# Nanobody replacements against VapC ribonuclease

The target is ribonuclease VapC from an Actinomycetes bacterium. Its site is a mostly helical surface combining hydrophobic and charged side chains, and the binder is a 116-residue nanobody.

Target sequence: MTFVDTSALYALLDAGDENHERASAWFSGPARADGATLMTHNYVVVETAALVHRRIGAEGVQALLEDLIPVLDVAFVDEPLHRAAASAFLAGARRGLSLVDWASFELMRYRGILLAFAFDRDFERAGFSTVP

Starting nanobody: EVQLVESGGGLVQAGGSLRLFCAASGFTSNYAMMAWLRQAPGKRREWVALILRQGFAFYADSVKDRFTISRDNAKNTVSLQMNSLKPEDTAIYFCARIEPGNRELWGQGTQVTVSS

Folding the sequences together gives this model.
């Protein structure tokens, strides 16, 4: 099971992103070859939709919501997860991590997910491995 | 009844080009991700290229810059332009449709043989 971060979803949709080629290669090859279960949570969906809308526009948001997100398992952040993420965010606010990042880390720890599709070193600093 | 039918396979010399086509019928929506995958003799199937409804395309490293996936949503077709073909590209090529919930539907495949 692989957690999918905003950085990866954005890199897939923006051909100008420095990570676009690496994201494309992993998503179209290794991710599909092993029948990997890709998952994320709704805070990532909201964050990515906002970013894609601003940087790419309506066609990008349509591709995100209608084509990409439907092939992911989307966990909805419940109240206990939100509170854990908010508490961690406030305790570590000076580290420059977002509330979305903390929600991702808490979800991954709770579910025992060790692997992230991400281009953000903060996942490794939090004790996870990244792909590609 | 939903169907995916591949065509355009054949024998080609190394360095040559070939274009595959996939016709989709019986679907009520164009909102699926479309793809090509291949299986060489004695090997696992591998995904080659994927394309979203809006035309965003993704490629495996082994075919990047040599293959181009495209789709025509009005005709409900997908194609794969294959350039600079190599003997290791020899495989049965399958068209696939990936629906919401990650459900996959595959065609019967078309043989591509690249001679050295």
């Amino acid at each position: 099971m692989t957690f999918v971060d905003t950085s990866a979803l954005y890199a897939l949709l923006d051909a100008g992103d420095e990570n676009h080629e690496r994201a494309s290669a992993w998503f179209s090859g290794p991710a599909r070859a092993d029948g990997a279960t890709l998952m994320t949570h709704n805070y990532v969906v909201v964050e990515t939709a906002a970013l894609v809308h601003r940087r790419i526009g309506a066609e990008g948001v349509q591709a995100l919501l209608e084509d990409l997100i439907p092939v992911l398992d989307v966990a909805f952040v419940d109240e206990p997860l939100h509170r854990a993420a908010a508490s961690a965010f406030l305790a570590g606010a000076r580290r420059g991590l977002s509330l979305v990042d903390w929600a991702s880390f808490e979800l991954m720890r709770y579910r025992g997910i060790l692997l992230a599709f991400a281009f953000d070193r903060d996942f490794e600093r939090a004790g996870f491995s990244t792909v590609p | 009844e939903v169907q995916l039918v591949e065509s355009g396979g054949g024998l080609v010399q190394a360095g040559g080009s070939l274009r595959l086509f996939c016709a989709a019928s019986g679907f009520t929506s164009n909102y699926a991700m479309m793809a090509w995958l291949r299986q060489a003799p004695g090997k696992r199937r591998e995904w080659v290229a994927l394309i979203l409804r809006q035309g965003f395309a993704f490629y495996a490293d082994s075919v990047k810059d040599r293959f181009t996936i495209s789709r025509d949503n009005a005709k409900n077709t997908v194609s794969l332009q294959m350039n600079s073909l190599k003997p290791e590209d020899t495989a049965i090529y399958f068209c696939a449709r990936i629906e919401p919930g990650n459900r996959e539907l595959w065609g019967q495949g078309t043989q591509v043989t690249v001679s050295s």

Numbering is sequential along each chain rather than following an antibody scheme. All structures and binding effects here are computed, not measured. Each candidate is built on, and compared with, the baseline: the best design so far.

## p.Leu52Phe/p.Gly101Ser

The thing to know about p.Leu52Phe/p.Gly101Ser is that it weakens the predicted interaction. The pose shifts, and CDR2 position 52 trades target Leu68 for Leu13 and Ala63, keeping Asp67. In CDR3, Ser101 loses glycine's backbone hydrogen bond to target Pro70. Either replacement could be responsible, and neither is kept.

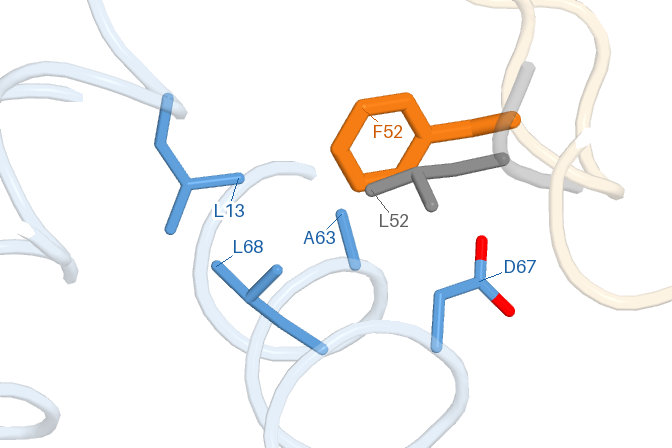
Close-up of p.Leu52Phe with target Leu13, Ala63, Asp67 and Leu68; old side chains are gray, new ones orange and target residues blue. In every panel, a dashed line is a polar contact in that particular model; some don't hold up in repeat predictions, and the text doesn't count them.

## p.Phe56Leu/p.Tyr59Arg

Judged against the baseline, the p.Phe56Leu/p.Tyr59Arg variant has a firmer predicted hold. In CDR2, Phe56 lay against target Leu13, Gly60 and Ala63. Leu56 keeps Leu13 and, in a shifted pose, gains packing and a backbone hydrogen bond with target Asp67. Arg59 loses tyrosine's backbone bond to target Ser28. The smaller leucine may let the loop settle differently, though its effect is not isolated here. This pair becomes the baseline.

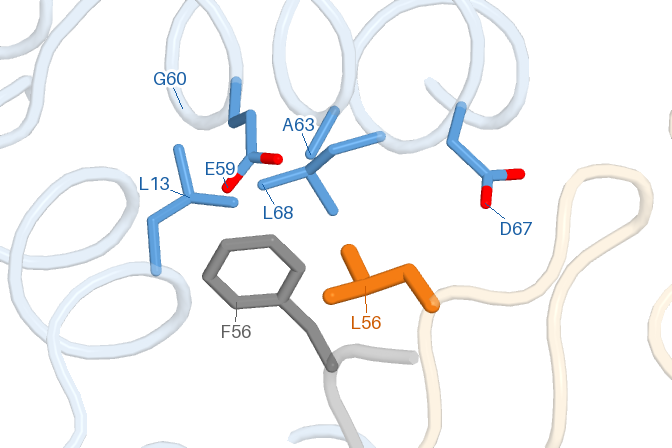
Close-up of p.Phe56Leu with target Leu13, Gly60, Ala63 and Asp67.

## p.Leu56Tyr/p.Ala57Glu

In silico, p.Leu56Tyr/p.Ala57Glu should lower affinity. Tyr56 still touches target Leu13 but exchanges both Asp67 contacts for Ala63 as the pose moves. Neighbouring position 57 has no steady contact before or after, so the bulky ring is the likelier cause. The baseline stands.

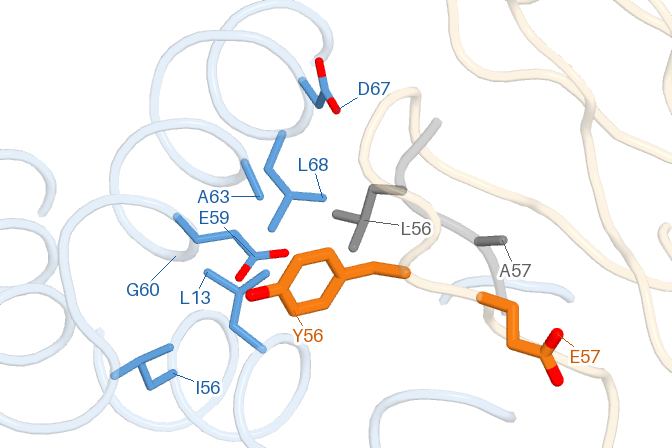
Close-up of p.Leu56Tyr/p.Ala57Glu with target Leu13, Ala63 and Asp67.

## p.Phe58Asn/p.Pro100Leu

The binder with p.Phe58Asn/p.Pro100Leu is a far weaker predicted hit, with no reliable placement on the target. Phe58 in CDR2 covered target Leu12, Ser24 and Phe27, a patch that small, polar asparagine probably cannot fill. Pro100 had no steady contact but may shape CDR3. Both replacements are dropped.

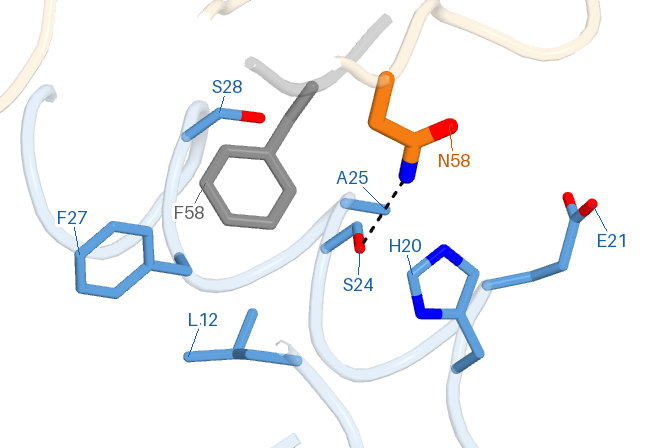
Close-up of p.Phe58Asn with target Leu12, Ser24 and Phe27.

## p.Leu50Tyr/p.Gln54Ala

With p.Leu50Tyr/p.Gln54Ala installed, the binder is expected to prove far inferior. Leu50 in CDR2 rested on target Phe27 and Ser28; in a changed pose, Tyr50 instead hydrogen-bonds to Ser24 and the Leu12 backbone. Ala54 keeps the backbone bond to target Asp67 but loses glutamine's packing there. The new bonds apparently cannot repay the lost packing, and the baseline stays.

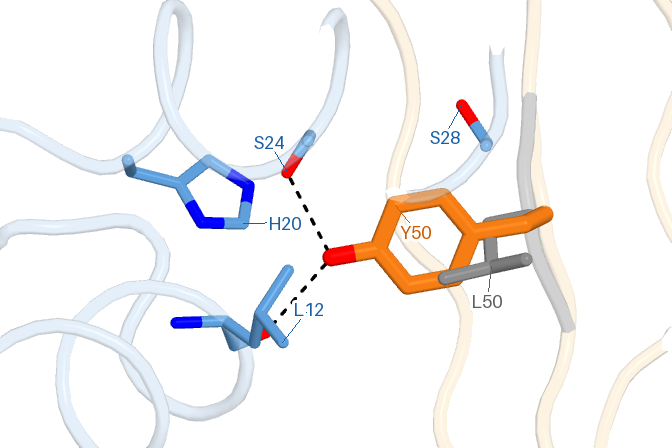
Close-up of p.Leu50Tyr with target Leu12, Ser24 and Ser28, the old binder overlaid on the new pose.

## p.Gly55Pro/p.Phe58Tyr

The thing to know about p.Gly55Pro/p.Phe58Tyr is that it greatly weakens the modelled interaction. Gly55's backbone bond to target Asp67 disappears, plausibly because proline lacks an amide hydrogen and restricts the CDR2 turn. Tyr58 gains target His20 and a bond to the Leu12 backbone but leaves Phe27. The pose shifts, the two effects cannot be separated, and neither replacement is kept.

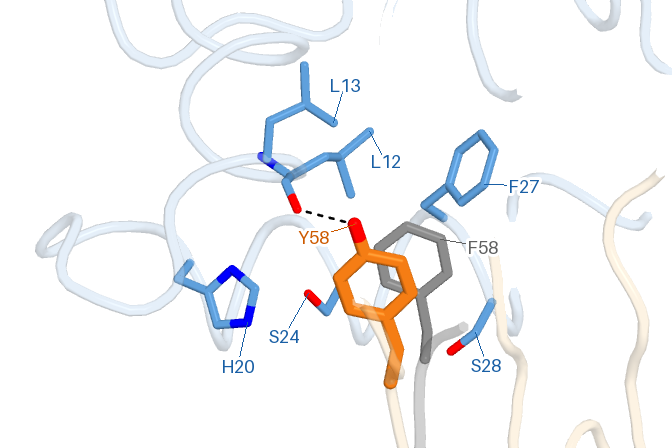
Close-up of p.Phe58Tyr with target Leu12, His20, Ser24 and Phe27.

## p.Asn30Asp/p.Leu56Tyr

Judged against the baseline, p.Asn30Asp/p.Leu56Tyr gives a looser predicted hold. CDR1 position 30 has no steady contact in either form. Tyr56 again abandons target Asp67 for Ala63 in a shifted pose. The same loss with two different partner replacements points toward the tyrosine. The baseline is unchanged.

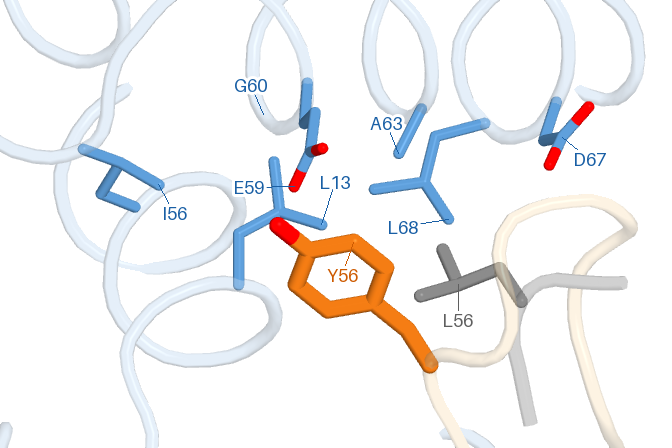
Close-up of p.Leu56Tyr with target Leu13, Ala63 and Asp67.

## p.Tyr31Phe

In silico, p.Tyr31Phe should lower affinity sharply. Tyr31 in CDR1 sat against target Pro70, whereas Phe31 only grazes Asp67. The pose moves, and binder Gln54 loses its Asp67 contacts. Only a hydroxyl is removed, and it had no steady hydrogen bond to the target, so the contacts do not fully explain the loss. Tyrosine stays.

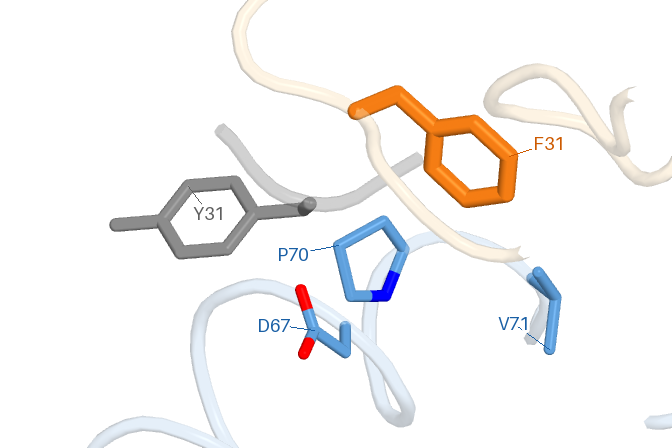
Close-up of p.Tyr31Phe with target Asp67, Pro70 and Val71, the old binder overlaid on the new pose.

## p.Leu52Phe

The binder with p.Leu52Phe is a stronger predicted hit than the baseline. Phe52 retains leucine's contacts with target Asp67, Leu68 and Val71 and adds Phe27, suggesting that the ring fills this largely hydrophobic patch better. Its earlier loss may reflect the accompanying Ser101 or the different starting background. Phe52 joins the baseline.

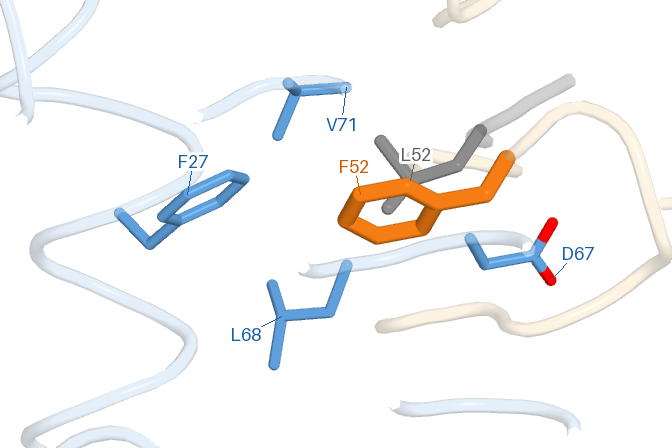
Close-up of p.Leu52Phe with target Phe27, Asp67, Leu68 and Val71.

## p.Ala32Leu

With p.Ala32Leu installed, the binder is expected to prove roughly equivalent. Leu32 in CDR1 reaches target Val71, which alanine did not, while binder Asn102 loses a bond to the target's Ala36 backbone. Gain and loss may cancel, and Ala32 remains.

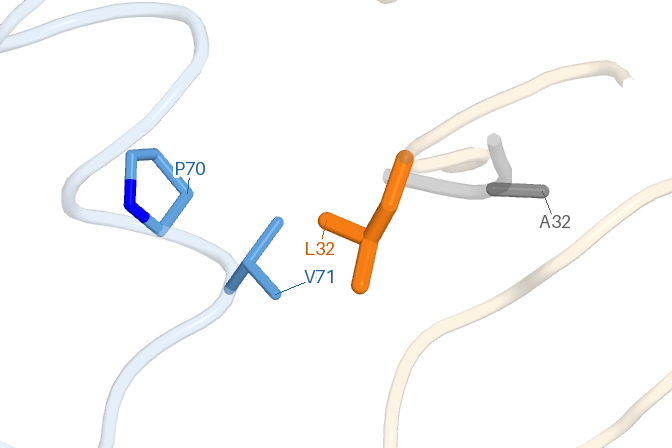
Close-up of p.Ala32Leu with target Pro70 and Val71.

## p.Leu56Phe

The thing to know about p.Leu56Phe is that it severely weakens the predicted interaction. The ring lies against target Leu13, Ile56 and Ala63, giving up leucine's Asp67 contacts. As the pose shifts, binder Leu50 also leaves target Phe27 and Ser28. This single replacement shows that the model prefers Leu56, probably because a ring displaces the loop. Leucine stays.

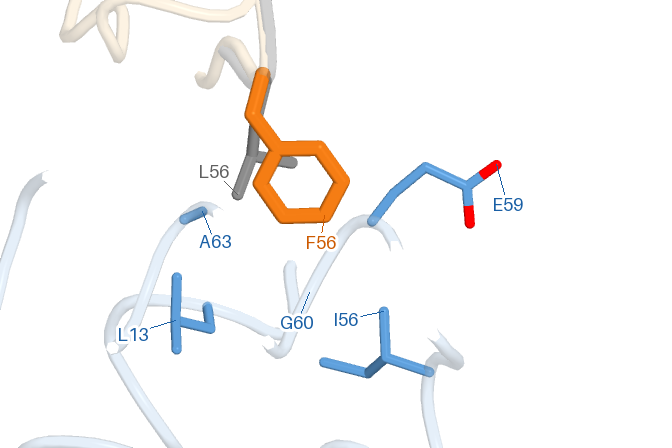
Close-up of p.Leu56Phe with target Leu13, Ile56 and Ala63, the old binder overlaid on the new pose.

## p.Leu50Asp/p.Glu104Gln

Judged against the baseline, p.Leu50Asp/p.Glu104Gln has a much looser modelled hold. Asp50 hydrogen-bonds to target Ser28 but loses leucine's packing there and on Phe27. In CDR3, Gln104 swaps a salt bridge with target Arg32 for a bond to its backbone. Placing a charge beside Phe27 is probably costly, though either change may contribute. Both are dropped.

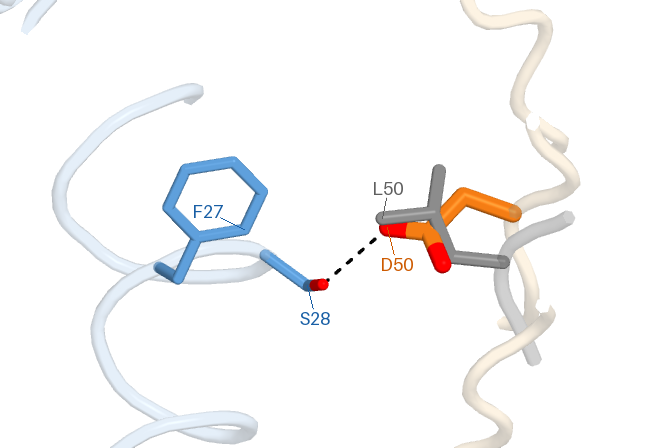
Close-up of p.Leu50Asp with target Phe27 and Ser28.

## p.Leu50Asn/p.Leu56His

In silico, p.Leu50Asn/p.Leu56His should lower affinity greatly. Asn50 makes no steady contact, and His56 leaves target Leu13 and Asp67 for Ala63 and a bond to the Glu59 backbone. Losing both leucines' hydrophobic packing may explain the altered pose. The baseline stands.

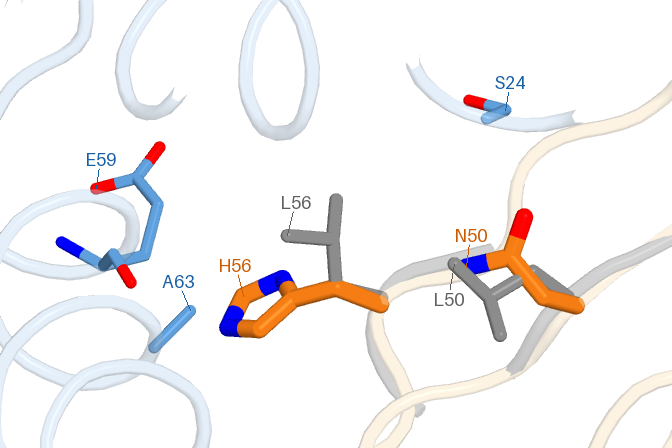
Close-up of p.Leu50Asn/p.Leu56His with target Ser24, Glu59 and Ala63, the old binder overlaid on the new pose.

## p.Phe52Lys/p.Asn102Tyr

The binder with p.Phe52Lys/p.Asn102Tyr is a much weaker predicted hit, and its pose is uncertain. Charged lysine likely suits the target's Phe27, Leu68 and Val71 poorly. The pair also removes CDR3's Asn102, which bonded to the backbone of target Gly35 and Ala36. Neither replacement is kept.

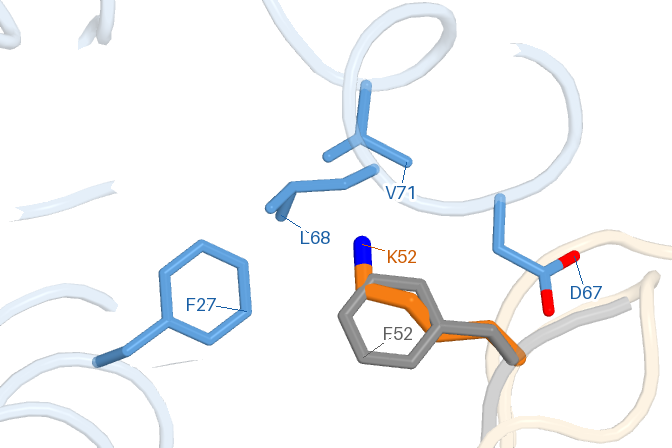
Close-up of p.Phe52Lys with target Phe27, Asp67, Leu68 and Val71, the variant overlaid on the baseline pose.

## p.Phe52Leu/p.Leu56Phe

With p.Phe52Leu/p.Leu56Phe installed, the binder is expected to prove far inferior. Both positions revert to their starting residues, and the pose shifts. Leu52 loses target Phe27 and Val71, while Phe56 leaves Asp67 for Glu59, Gly60 and Ala63. Composition is unchanged, so where the ring sits evidently matters. The baseline stays.

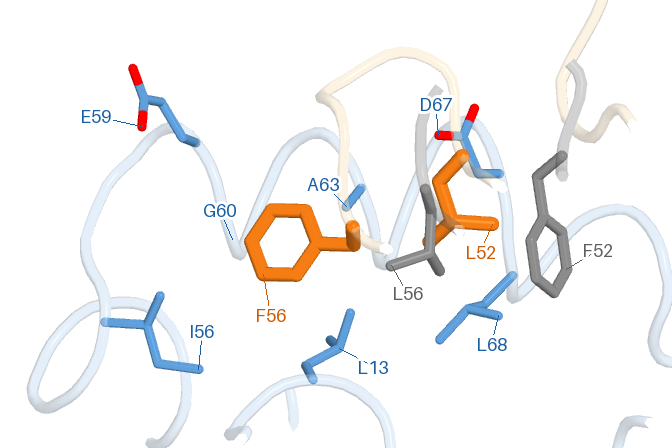
Close-up of p.Phe52Leu/p.Leu56Phe with target Leu13, Ala63, Asp67 and Leu68.

## p.Arg53Asn/p.Glu104Met

The thing to know about p.Arg53Asn/p.Glu104Met is that it strengthens the predicted interaction. In CDR2, Arg53 only brushed target Asp67, whereas Asn53 makes a backbone hydrogen bond to it. Met104 replaces the salt bridge to target Arg32 with packing, plausibly along arginine's aliphatic stem. Binder Tyr31 also gains Val71 and a bond to the Asp67 backbone on the target. Neither replacement can take sole credit, and both enter the baseline.

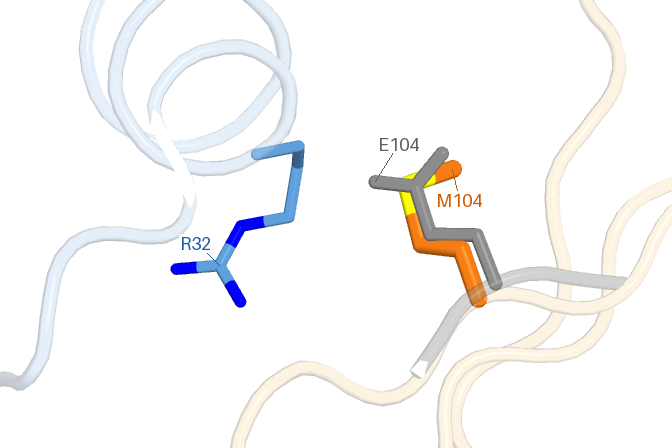
Close-up of p.Glu104Met with target Arg32.

## p.Tyr31Trp/p.Phe52Asn

Judged against the baseline, p.Tyr31Trp/p.Phe52Asn has a far looser predicted hold, with no dependable pose. Trp31 lacks the hydroxyl that probably bonded to the target's Asp67 backbone, and Asn52 is likely too small and polar to cover target Phe27, Leu68 and Val71. Both are dropped.

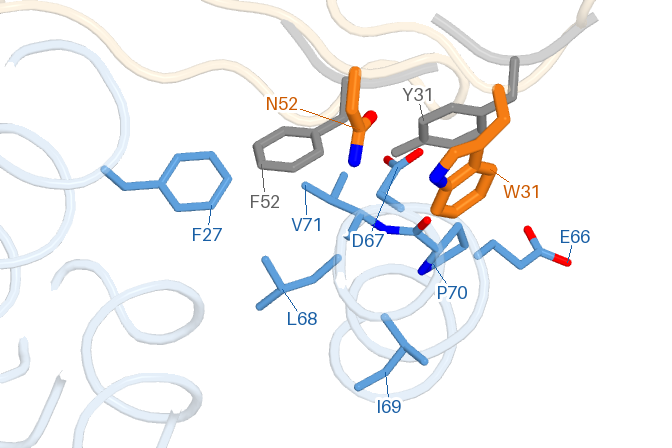
Close-up of p.Tyr31Trp/p.Phe52Asn with target Phe27, Asp67, Leu68, Pro70 and Val71, the variant overlaid on the baseline pose.

## Design with p.Leu52Phe/p.Arg53Asn/p.Phe56Leu/p.Tyr59Arg/p.Glu104Met

The best design overall carries these five replacements. It is predicted to bind far better than the starting nanobody, with a confidently modelled interface.

Final nanobody: EVQLVESGGGLVQAGGSLRLFCAASGFTSNYAMMAWLRQAPGKRREWVALIFNQGLAFRADSVKDRFTISRDNAKNTVSLQMNSLKPEDTAIYFCARIEPGNRMLWGQGTQVTVSS

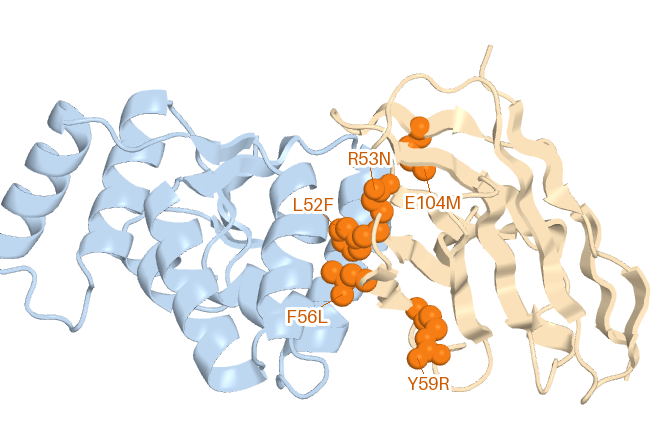
The whole final complex, with the target pale blue, the binder pale orange and side chains that differ from the start as orange spheres.

## What the target wants from a binder

The predictions favor hydrophobic coverage of target Phe27 and its surroundings by binder Met33, Leu50, Phe52 and Phe58, with framework Trp47 against target Ala25, Ser28 and Gly29. Shape matters: position 52 does best with phenylalanine, while position 56 does best with leucine beside target Leu13.

They also favor backbone hydrogen bonds from binder residues 53 to 56 to target Asp67, with glycine kept at 55, and tyrosine at 31 against target Pro70 and Val71. Target Arg32 accepts packing from binder Met104 and a hydrogen bond from Asn102 without needing a salt bridge. Framework Lys64 supplies one to target Glu21.

The predictions disfavor rings at binder position 56 and phenylalanine at 31. Polar or charged side chains at 50, 52 or 58 and proline at 55 also look worth avoiding, although these appear only in paired replacements.